# Side chains at the interface of a glycosyltransferase minibinder

A tryptophan is the only aromatic residue in this binding site, on a glycosyltransferase from *Limosilactobacillus*. It sits on a strand, with helices and loops completing a surface of hydrophobic and charged side chains. The binder is a 63-residue minibinder.

Target sequence: MKNKSYPPFSVLMSVYKNEKAQYLDASLKSIENQSIIPNEIVLVEDGPLTKDLYRVIDTHKNRFSENFKIVALNKNQGLGNALRIGTKYVSTNWIARMDTDDIAAPNRFELQLREIKKSTIGSYRRPSR

Starting binder: MKEKKFKVIMLLTDKKGEIVDIKKYDKIFTIDEILELVKEYKKKGYKPKEIIGKENYYINSFN

In silico complex, binder last:
Amino acid sequence: MKNKSYPPFSVLMSVYKNEKAQYLDASLKSIENQSIIPNEIVLVEDGPLTKDLYRVIDTHKNRFSENFKIVALNKNQGLGNALRIGTKYVSTNWIARMDTDDIAAPNRFELQLREIKKSTIGSYRRPSR
Amino acid sequence: MKEKKFKVIMLLTDKKGEIVDIKKYDKIFTIDEILELVKEYKKKGYKPKEIIGKENYYINSFN
Repeated sequence: MKNKSYPPFSVLMSVYKNEKAQYLDASLKSIENQSIIPNEIVLVEDGPLTKDLYRVIDTHKNRFSENFKIVALNKNQGLGNALRIGTKYVSTNWIARMDTDDIAAPNRFELQLREIKKSTIGSYRRPSR
Repeated sequence: MKEKKFKVIMLLTDKKGEIVDIKKYDKIFTIDEILELVKEYKKKGYKPKEIIGKENYYINSFN
């Protein structure tokens, strides 16, 4: 299993109606193609979305299944409020924050998790022989 | 309203998406403070990517 030596983590995203469906699709695909796969994706729908956005979301939810959580807000509340609400639905202690119009490089999560692991292992020691 | 705070590790990428730095912070941040930090890096020309940790938890890899 790819992430046995790393902490479990979630991806947190917020989308609102002005987002382009093709950008969201590419962004979600980049998460699914990471060298270390997240334990869950939490996507906040910050108010009602376009039909094209709902179609993209449904496609990726069907692909990622129960590990894809949708938090639907009935009105746009802005990024800060959407993220605060979204953090309540995250089941892991570590959250990778992801904009819906960004593409994550294939090793992004691995690099970030490696830094977390260094911080929690304690002091660095040179290898002994 | 209680403000939850988070540990932050910031992955900094350039306009081409290349990773140019990783920043670790001893301070814990509210969501609003994280968004301000992201805004500051964006002004400098980065595309920042943050990973945040719940403040009251250490990874059990030490236990």

All structures and outcomes here are computed, and none has been confirmed by experiment. Every substitution is in the binder, and each variant is built on and compared with the working design, the best one so far.

## 1. Position 62

What does changing phenylalanine 62 to glutamate do? It is computed to be neutral. In a loop near the binder's end, Phe62 rests against target Thr120, while glutamate finds no lasting partner. The ring's contact appears dispensable, and the starting binder remains the working design.

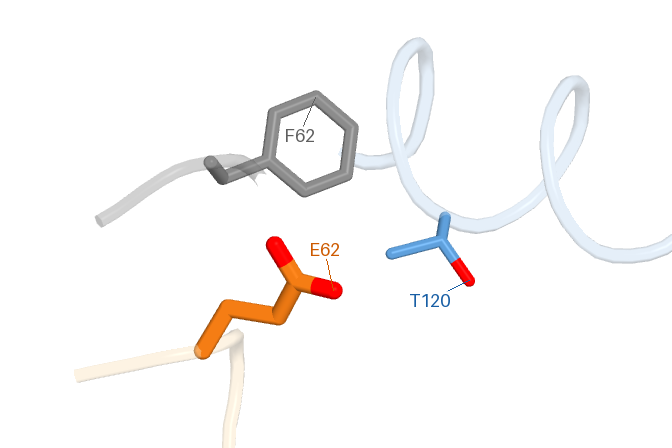
Phenylalanine 62 to glutamate near target Thr120, with the old binder laid onto the new pose, the old side chain gray, the new one orange and target residues blue. The close-ups each come from a single predicted structure, whose polar contacts are dashed; some don't hold up in repeat predictions, and the text doesn't count them.

## 2. Position 47

How does lysine 47 to tyrosine fare? It is predicted to boost binding and joins the working design. Lys47, on the third strand, forms a salt bridge with target Asp102, whereas tyrosine makes no consistent target contact. The contacts do not explain the gain, though tyrosine generally suits strands well.

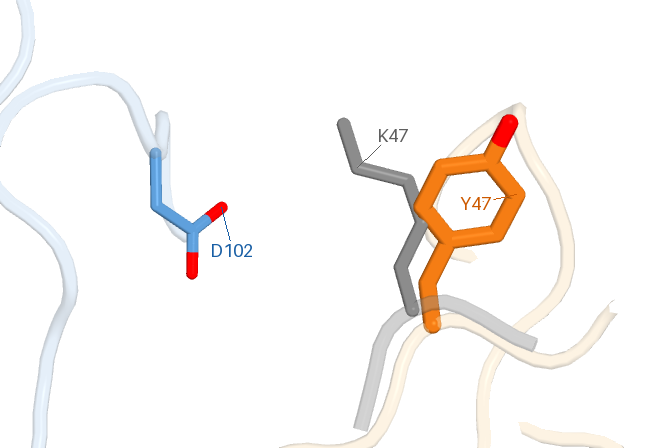
Lysine 47 to tyrosine, with target Asp102.

## 3. Position 51

What follows from isoleucine 51 to alanine? Predicted binding is essentially unchanged, and the substitution is not kept. From the third strand, Ile51 nestles among target Ile95, Ala96, Gln112 and Ile116. Alanine only grazes this largely hydrophobic patch, so filling it completely seems unnecessary.

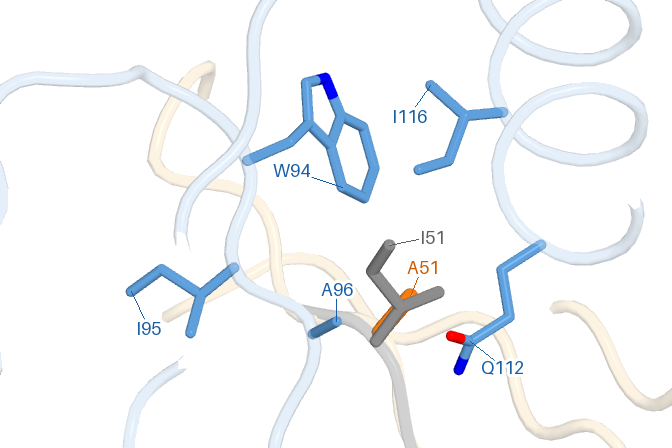
Isoleucine 51 to alanine, with target Trp94, Ile95, Ala96, Gln112 and Ile116.

## 4. Positions 22 and 35

What happens with isoleucine 22 to leucine plus leucine 35 to methionine? The pair is predicted to destabilize the complex and is dropped. On the second strand, Leu22 lies against target Glu115 as isoleucine does. On the helix, Met35 keeps leucine's contact with target Leu79 and adds Gly80. These similar contacts neither explain the loss nor single out a cause.

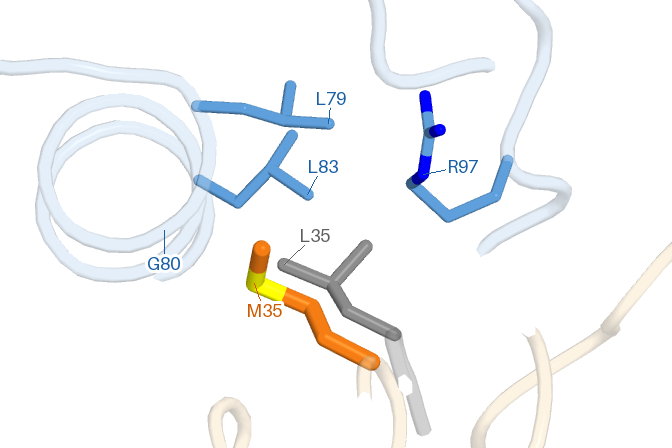
Leucine 35 to methionine, with target Leu79, Gly80, Leu83 and Arg97.

## 5. Position 50

What is the effect of glutamate 50 to arginine? It is computed to be strongly unfavorable, so glutamate stays. Glu50, on the third strand, meets target Arg97 through both a backbone hydrogen bond and a salt bridge. Arginine keeps the backbone bond and pairs with target Asp99, but puts positive charge beside Arg97. Trading attraction for repulsion probably outweighs the new pairing. Binder Ile19 also leaves target Leu111.

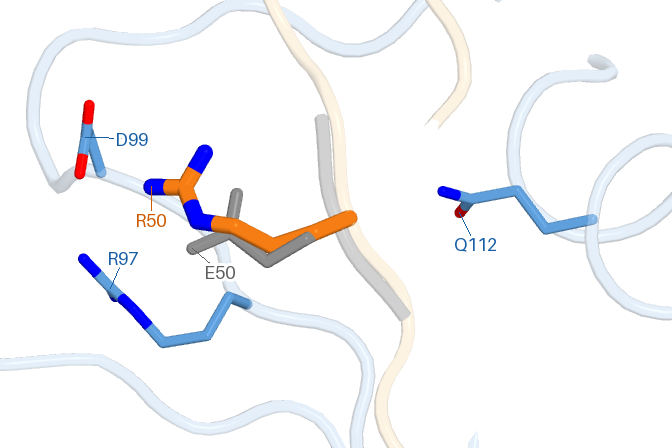
Glutamate 50 to arginine, with target Arg97, Asp99 and Gln112.

## 6. Positions 49 and 57

How do lysine 49 to arginine and tyrosine 57 to phenylalanine perform together? The variant is a poorer predicted binder and is set aside. On the third strand, Arg49 still bridges to target Asp102 and lies against the like-charged Arg108, but lacks lysine's hydrogen bond involving the backbone with target Gln112. In the loop, Phe57 loses tyrosine's contact with target Asn93. Either loss could matter.

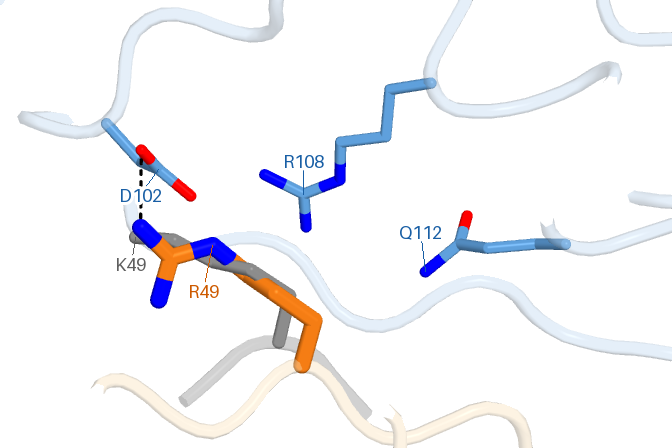
Lysine 49 to arginine, with target Asp102, Arg108 and Gln112.

## 7. Positions 31 and 35

What comes of isoleucine 31 to tryptophan with leucine 35 to methionine? These helix substitutions are predicted to diminish binding, and neither is kept. Ile31 fits against target Gly80 and Arg84. Tryptophan hydrogen-bonds to the Gly80 backbone and spreads across target Leu83, Arg84 and Thr87.

Meanwhile, position 35 loses target Leu79, binder Phe6 loses target Thr87, and binder Ile52 stops packing against target Ile95. The large ring may displace its neighbors, but methionine could also contribute.

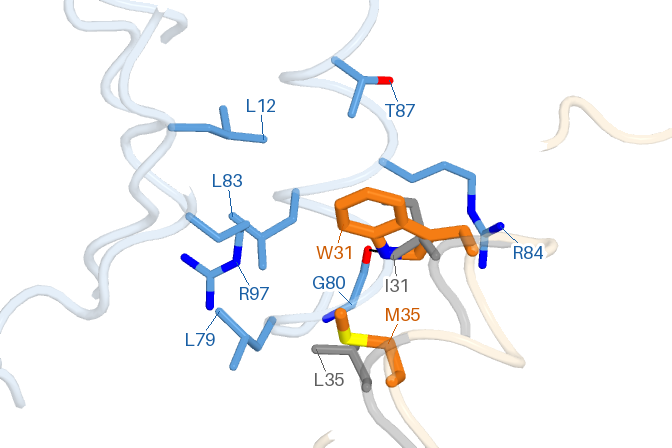
Isoleucine 31 to tryptophan and leucine 35 to methionine, with target Leu79, Gly80, Leu83, Arg84 and Thr87.

## 8. Positions 31 and 50

Where do isoleucine 31 to tyrosine and glutamate 50 to glutamine lead? They are predicted to destabilize the complex severely and are discarded. Tyr31 keeps target Arg84 but trades Gly80 for Leu83, and binder Leu35 parts from target Leu79. Gln50 retains the backbone bond and packing with target Arg97 but cannot form the salt bridge. The missing charge is a plausible cause, given variant 5, though the ring may share responsibility.

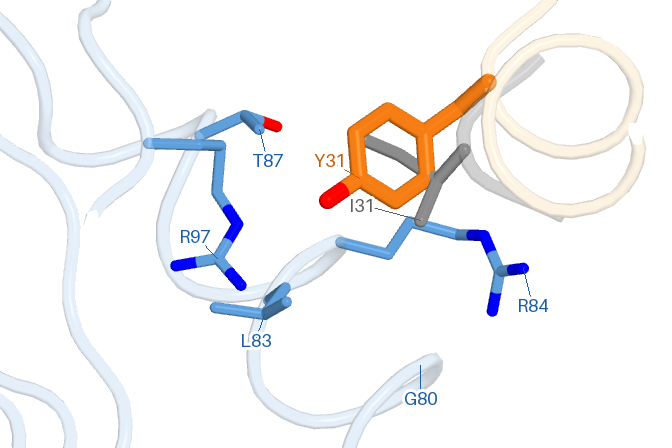
Isoleucine 31 to tyrosine, with target Gly80, Leu83, Arg84, Thr87 and Arg97.

## 9. Positions 32 and 51

What results from aspartate 32 to glutamate plus isoleucine 51 to aspartate? This is a much poorer predicted binder, and the working design stands. On the helix, Glu32 preserves the salt bridge to target Arg84. Asp51 hydrogen-bonds to target Gln112 but gives up Ile95 and Ala96. The binder shifts, bringing its Ile52 against target Arg97. Placing a charge in a hydrophobic patch is the likelier problem, although the pair cannot prove it.

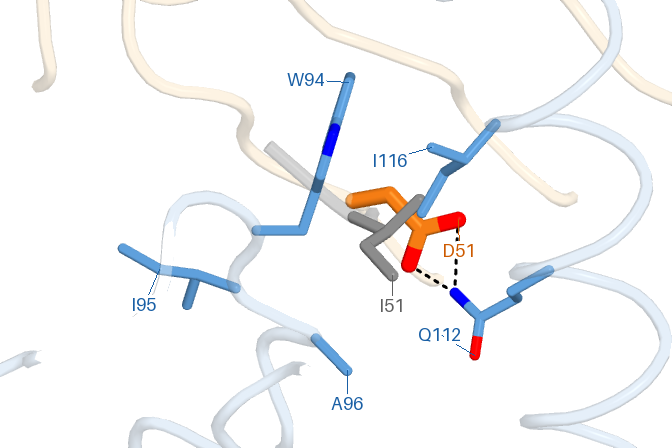
Isoleucine 51 to aspartate, with target Trp94, Ile95, Ala96, Gln112 and Ile116.

## 10. Positions 24 and 52

What about lysine 24 to leucine with isoleucine 52 to threonine? The combination is computed to be highly unfavorable and is not adopted. On the second strand, Leu24 exchanges lysine's salt bridge with target Glu115 for contact with Ser119. On the third, Thr52 keeps the backbone bond to target Ile95 but loses isoleucine's packing there. The binder repositions, and its Phe62 meets target Pro7 and Lys117. This variant cannot separate the two effects.

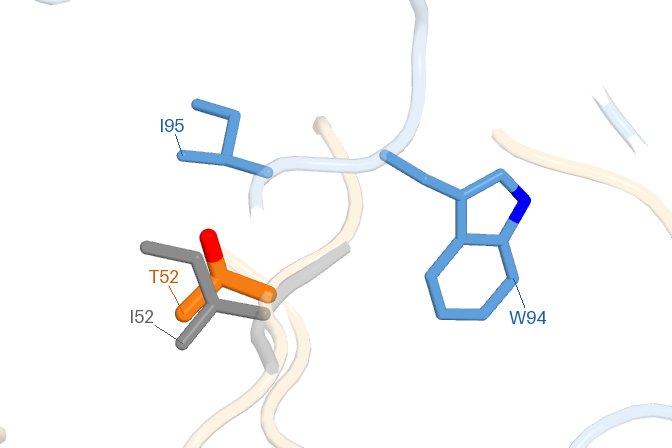
Isoleucine 52 to threonine, with target Trp94 and Ile95.

## 11. Position 51

How does isoleucine 51 to glutamine compare? It is predicted to diminish binding, so isoleucine remains. Glutamine hydrogen-bonds to the side chain and backbone of target Gln112 and still touches Ile116, but loses Ile95 and Ala96. Since alanine is tolerated, lost packing alone is an unlikely explanation. The patch seems to disfavor polar groups, which must shed water to enter, and that would fit the aspartate variant too.

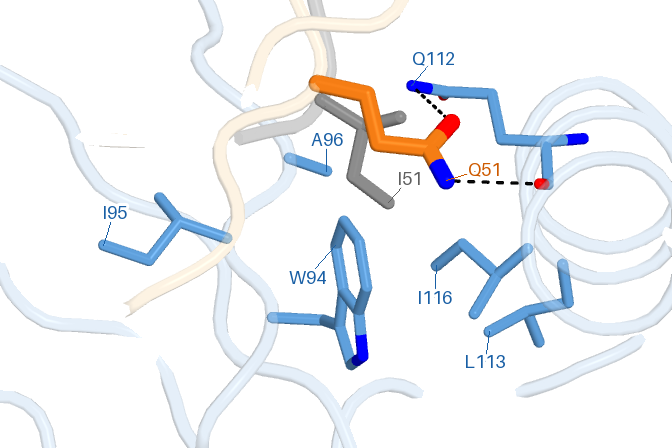
Isoleucine 51 to glutamine, with target Ile95, Ala96, Gln112 and Ile116.

## 12. Position 57

What does tyrosine 57 to serine do? Predicted stability hardly moves, and the working design is unchanged. Tyrosine leans on target Asn93, which the short serine scarcely reaches. The ring in this loop apparently contributes little.

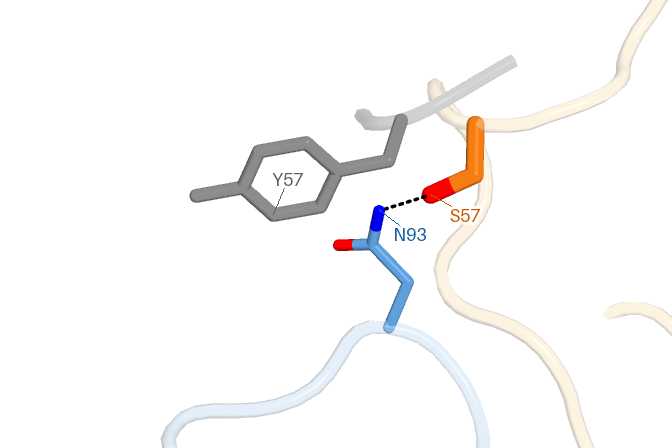
Tyrosine 57 to serine, with target Asn93.

## 13. Position 57

And tyrosine 57 to phenylalanine on its own? It is computed to be neutral and is not retained. Without its hydroxyl, the ring rests on target Trp94 instead of Asn93. This tolerance suggests that the loss in variant 6 comes from Arg49, alone or in combination with Phe57.

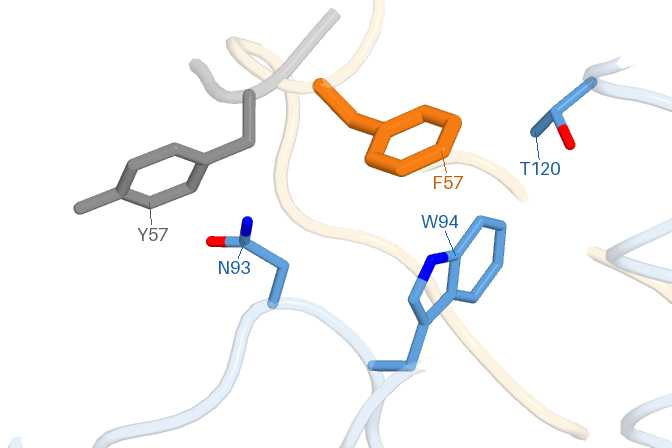
Tyrosine 57 to phenylalanine, with target Asn93, Trp94 and Thr120.

## 14. Position 24

What does lysine 24 to leucine do alone? The variant is a comparable predicted binder, so lysine stays. Leucine again swaps the bridge to target Glu115 for contact with Ser119. As the binder shifts, its Phe62 reaches target Pro7 and Trp94, while its Ile19 and Ile51 lose target Leu111 and Gln112, respectively. The bridge looks expendable, which points to Thr52, perhaps together with Leu24, as the difficulty in variant 10.

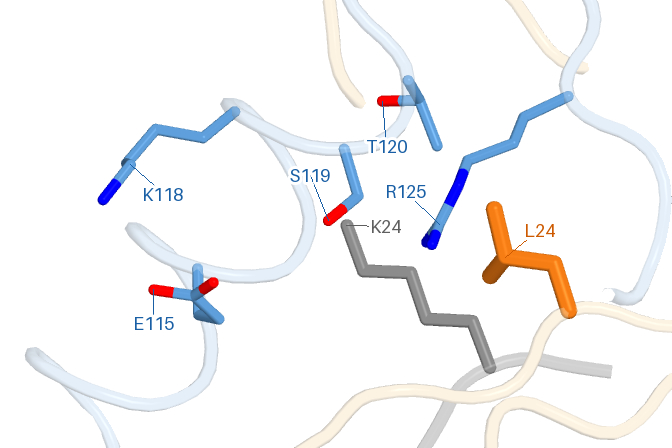
Lysine 24 to leucine, with target Glu115, Lys118, Ser119 and Thr120.

## 15. Positions 13 and 19

How do threonine 13 to glutamate and isoleucine 19 to methionine fare? Together they are predicted to stabilize the complex, and both enter the working design. On the first strand, Thr13 has no regular partner, whereas glutamate forms a salt bridge with target Arg108. In the following loop, Met19 only brushes target Leu111, against which isoleucine packs. The new charge pair is an appealing explanation, but neither substitution is tested alone.

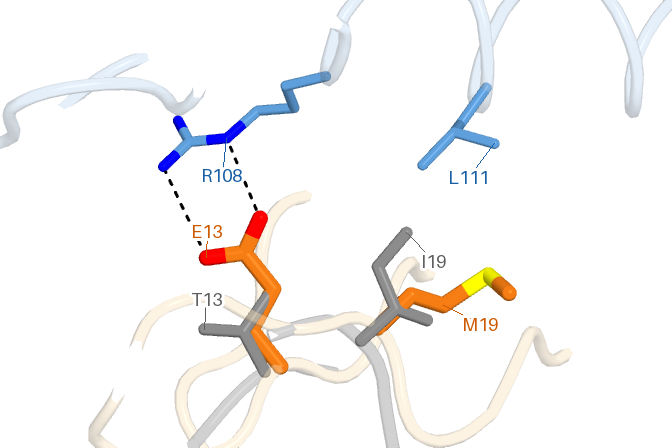
Threonine 13 to glutamate and isoleucine 19 to methionine, with target Arg108 and Leu111.

## 16. Positions 9 and 50

What happens with isoleucine 9 to valine plus glutamate 50 to isoleucine? The pair is computed to be unfavorable and is dropped. On the first strand, the shorter Val9 keeps target Ile116 but loses Trp94 and Glu115. Ile50 retains the backbone bond to target Arg97 and adds one with Arg108, but loses the Arg97 salt bridge and packing. Binder Glu13 also loses its bridge to target Arg108. The result fits a preference for an acid at position 50, though valine may contribute.

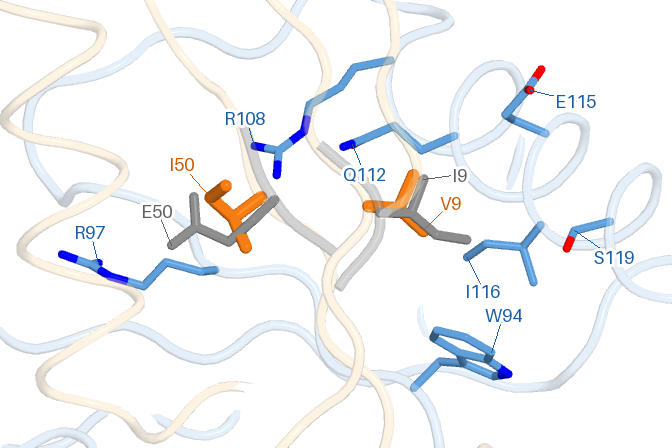
Isoleucine 9 to valine and glutamate 50 to isoleucine, with target Trp94, Arg97, Arg108, Glu115 and Ile116.

## 17. Position 59

What follows from isoleucine 59 to leucine? It leaves predicted binding about level and is not kept. Neither side chain holds a target contact from this loop in the present complex. Elsewhere, binder Glu3 gains a salt bridge to target Arg84, without evident benefit.

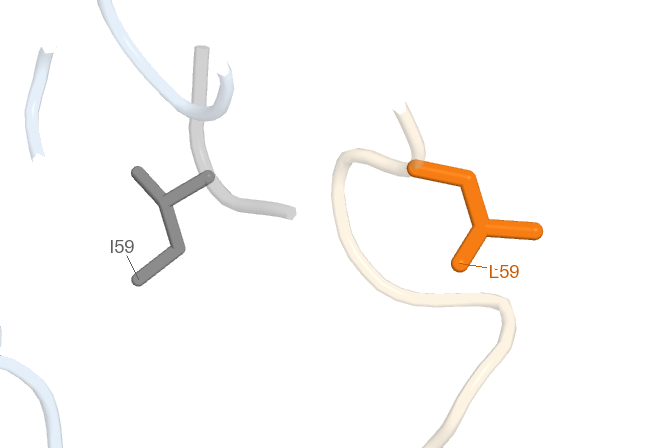
Isoleucine 59 to leucine, with the old binder laid onto the new pose and no target residue close enough to draw.

## 18. Positions 26 and 41

What is the effect of aspartate 26 to asparagine with tyrosine 41 to methionine? The variant is a poorer predicted binder and is set aside. Neither loop position 26 nor helix position 41 consistently touches the target, before or after. Yet the binder moves: its Lys24 gains a hydrogen bond to target Ser119, and its Glu13 loses target Arg108. Any effect is presumably indirect, perhaps through the binder's own fold.

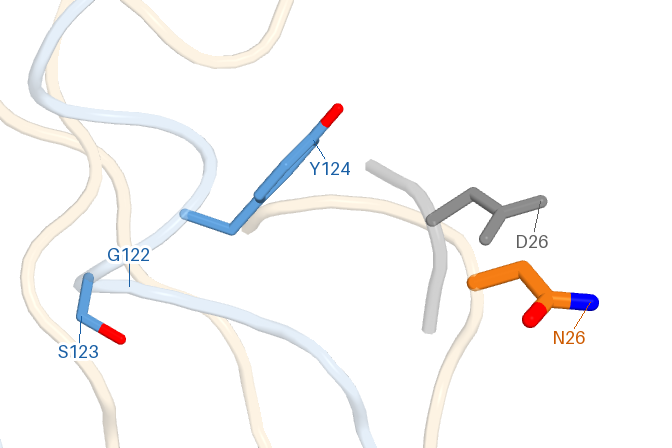
Aspartate 26 to asparagine, with target Gly122, Ser123 and Tyr124.

## The resulting design

The best design is variant 15, carrying lysine 47 to tyrosine, threonine 13 to glutamate and isoleucine 19 to methionine. It is a far better predicted binder than the start, and its interface is modelled with confidence.

Final binder: MKEKKFKVIMLLEDKKGEMVDIKKYDKIFTIDEILELVKEYKKKGYYPKEIIGKENYYINSFN

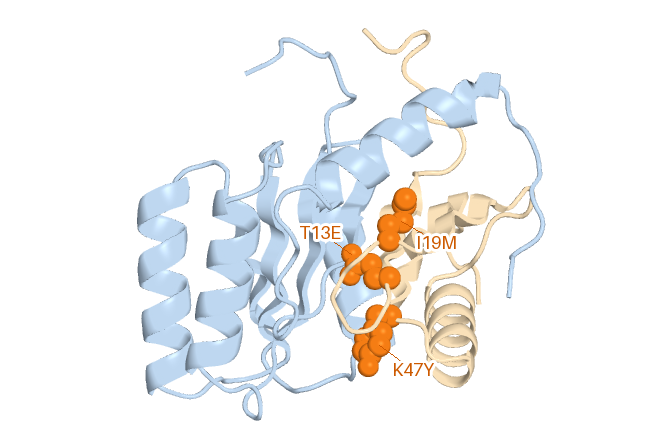
The whole final complex, with the target pale blue, the binder pale orange and side chains that differ from the start as orange spheres.

## What this target wants

The predictions favor a binder whose third strand and following loop pair with the target backbone, through Glu50 to target Arg97, Ile52 to target Ile95 and Lys54 to target Asn93. Position 50 is best left acidic. Position 51 prefers a nonpolar side chain, even a small one, and position 52 probably needs hydrophobic packing. Lysine appears preferable to arginine at 49, beside target Asp102.

Around this core, the favored design sets binder Glu13 and Asp32 against target Arg108 and Arg84. Its Ile9 covers target Trp94 and Ile116, and its Ile31 and Leu35 lie along the target helix bearing Leu79 and Gly80. Evidence for these choices comes only from paired substitutions. Tyr47 is favored without an evident contact, while positions 24, 57, 59 and 62 tolerate the changes tried singly.

Above all, the predictions argue against positive charge facing target Arg97 and polar groups at binder position 51. More tentatively, they discourage large rings at 31, methionine at 35 and threonine at 52.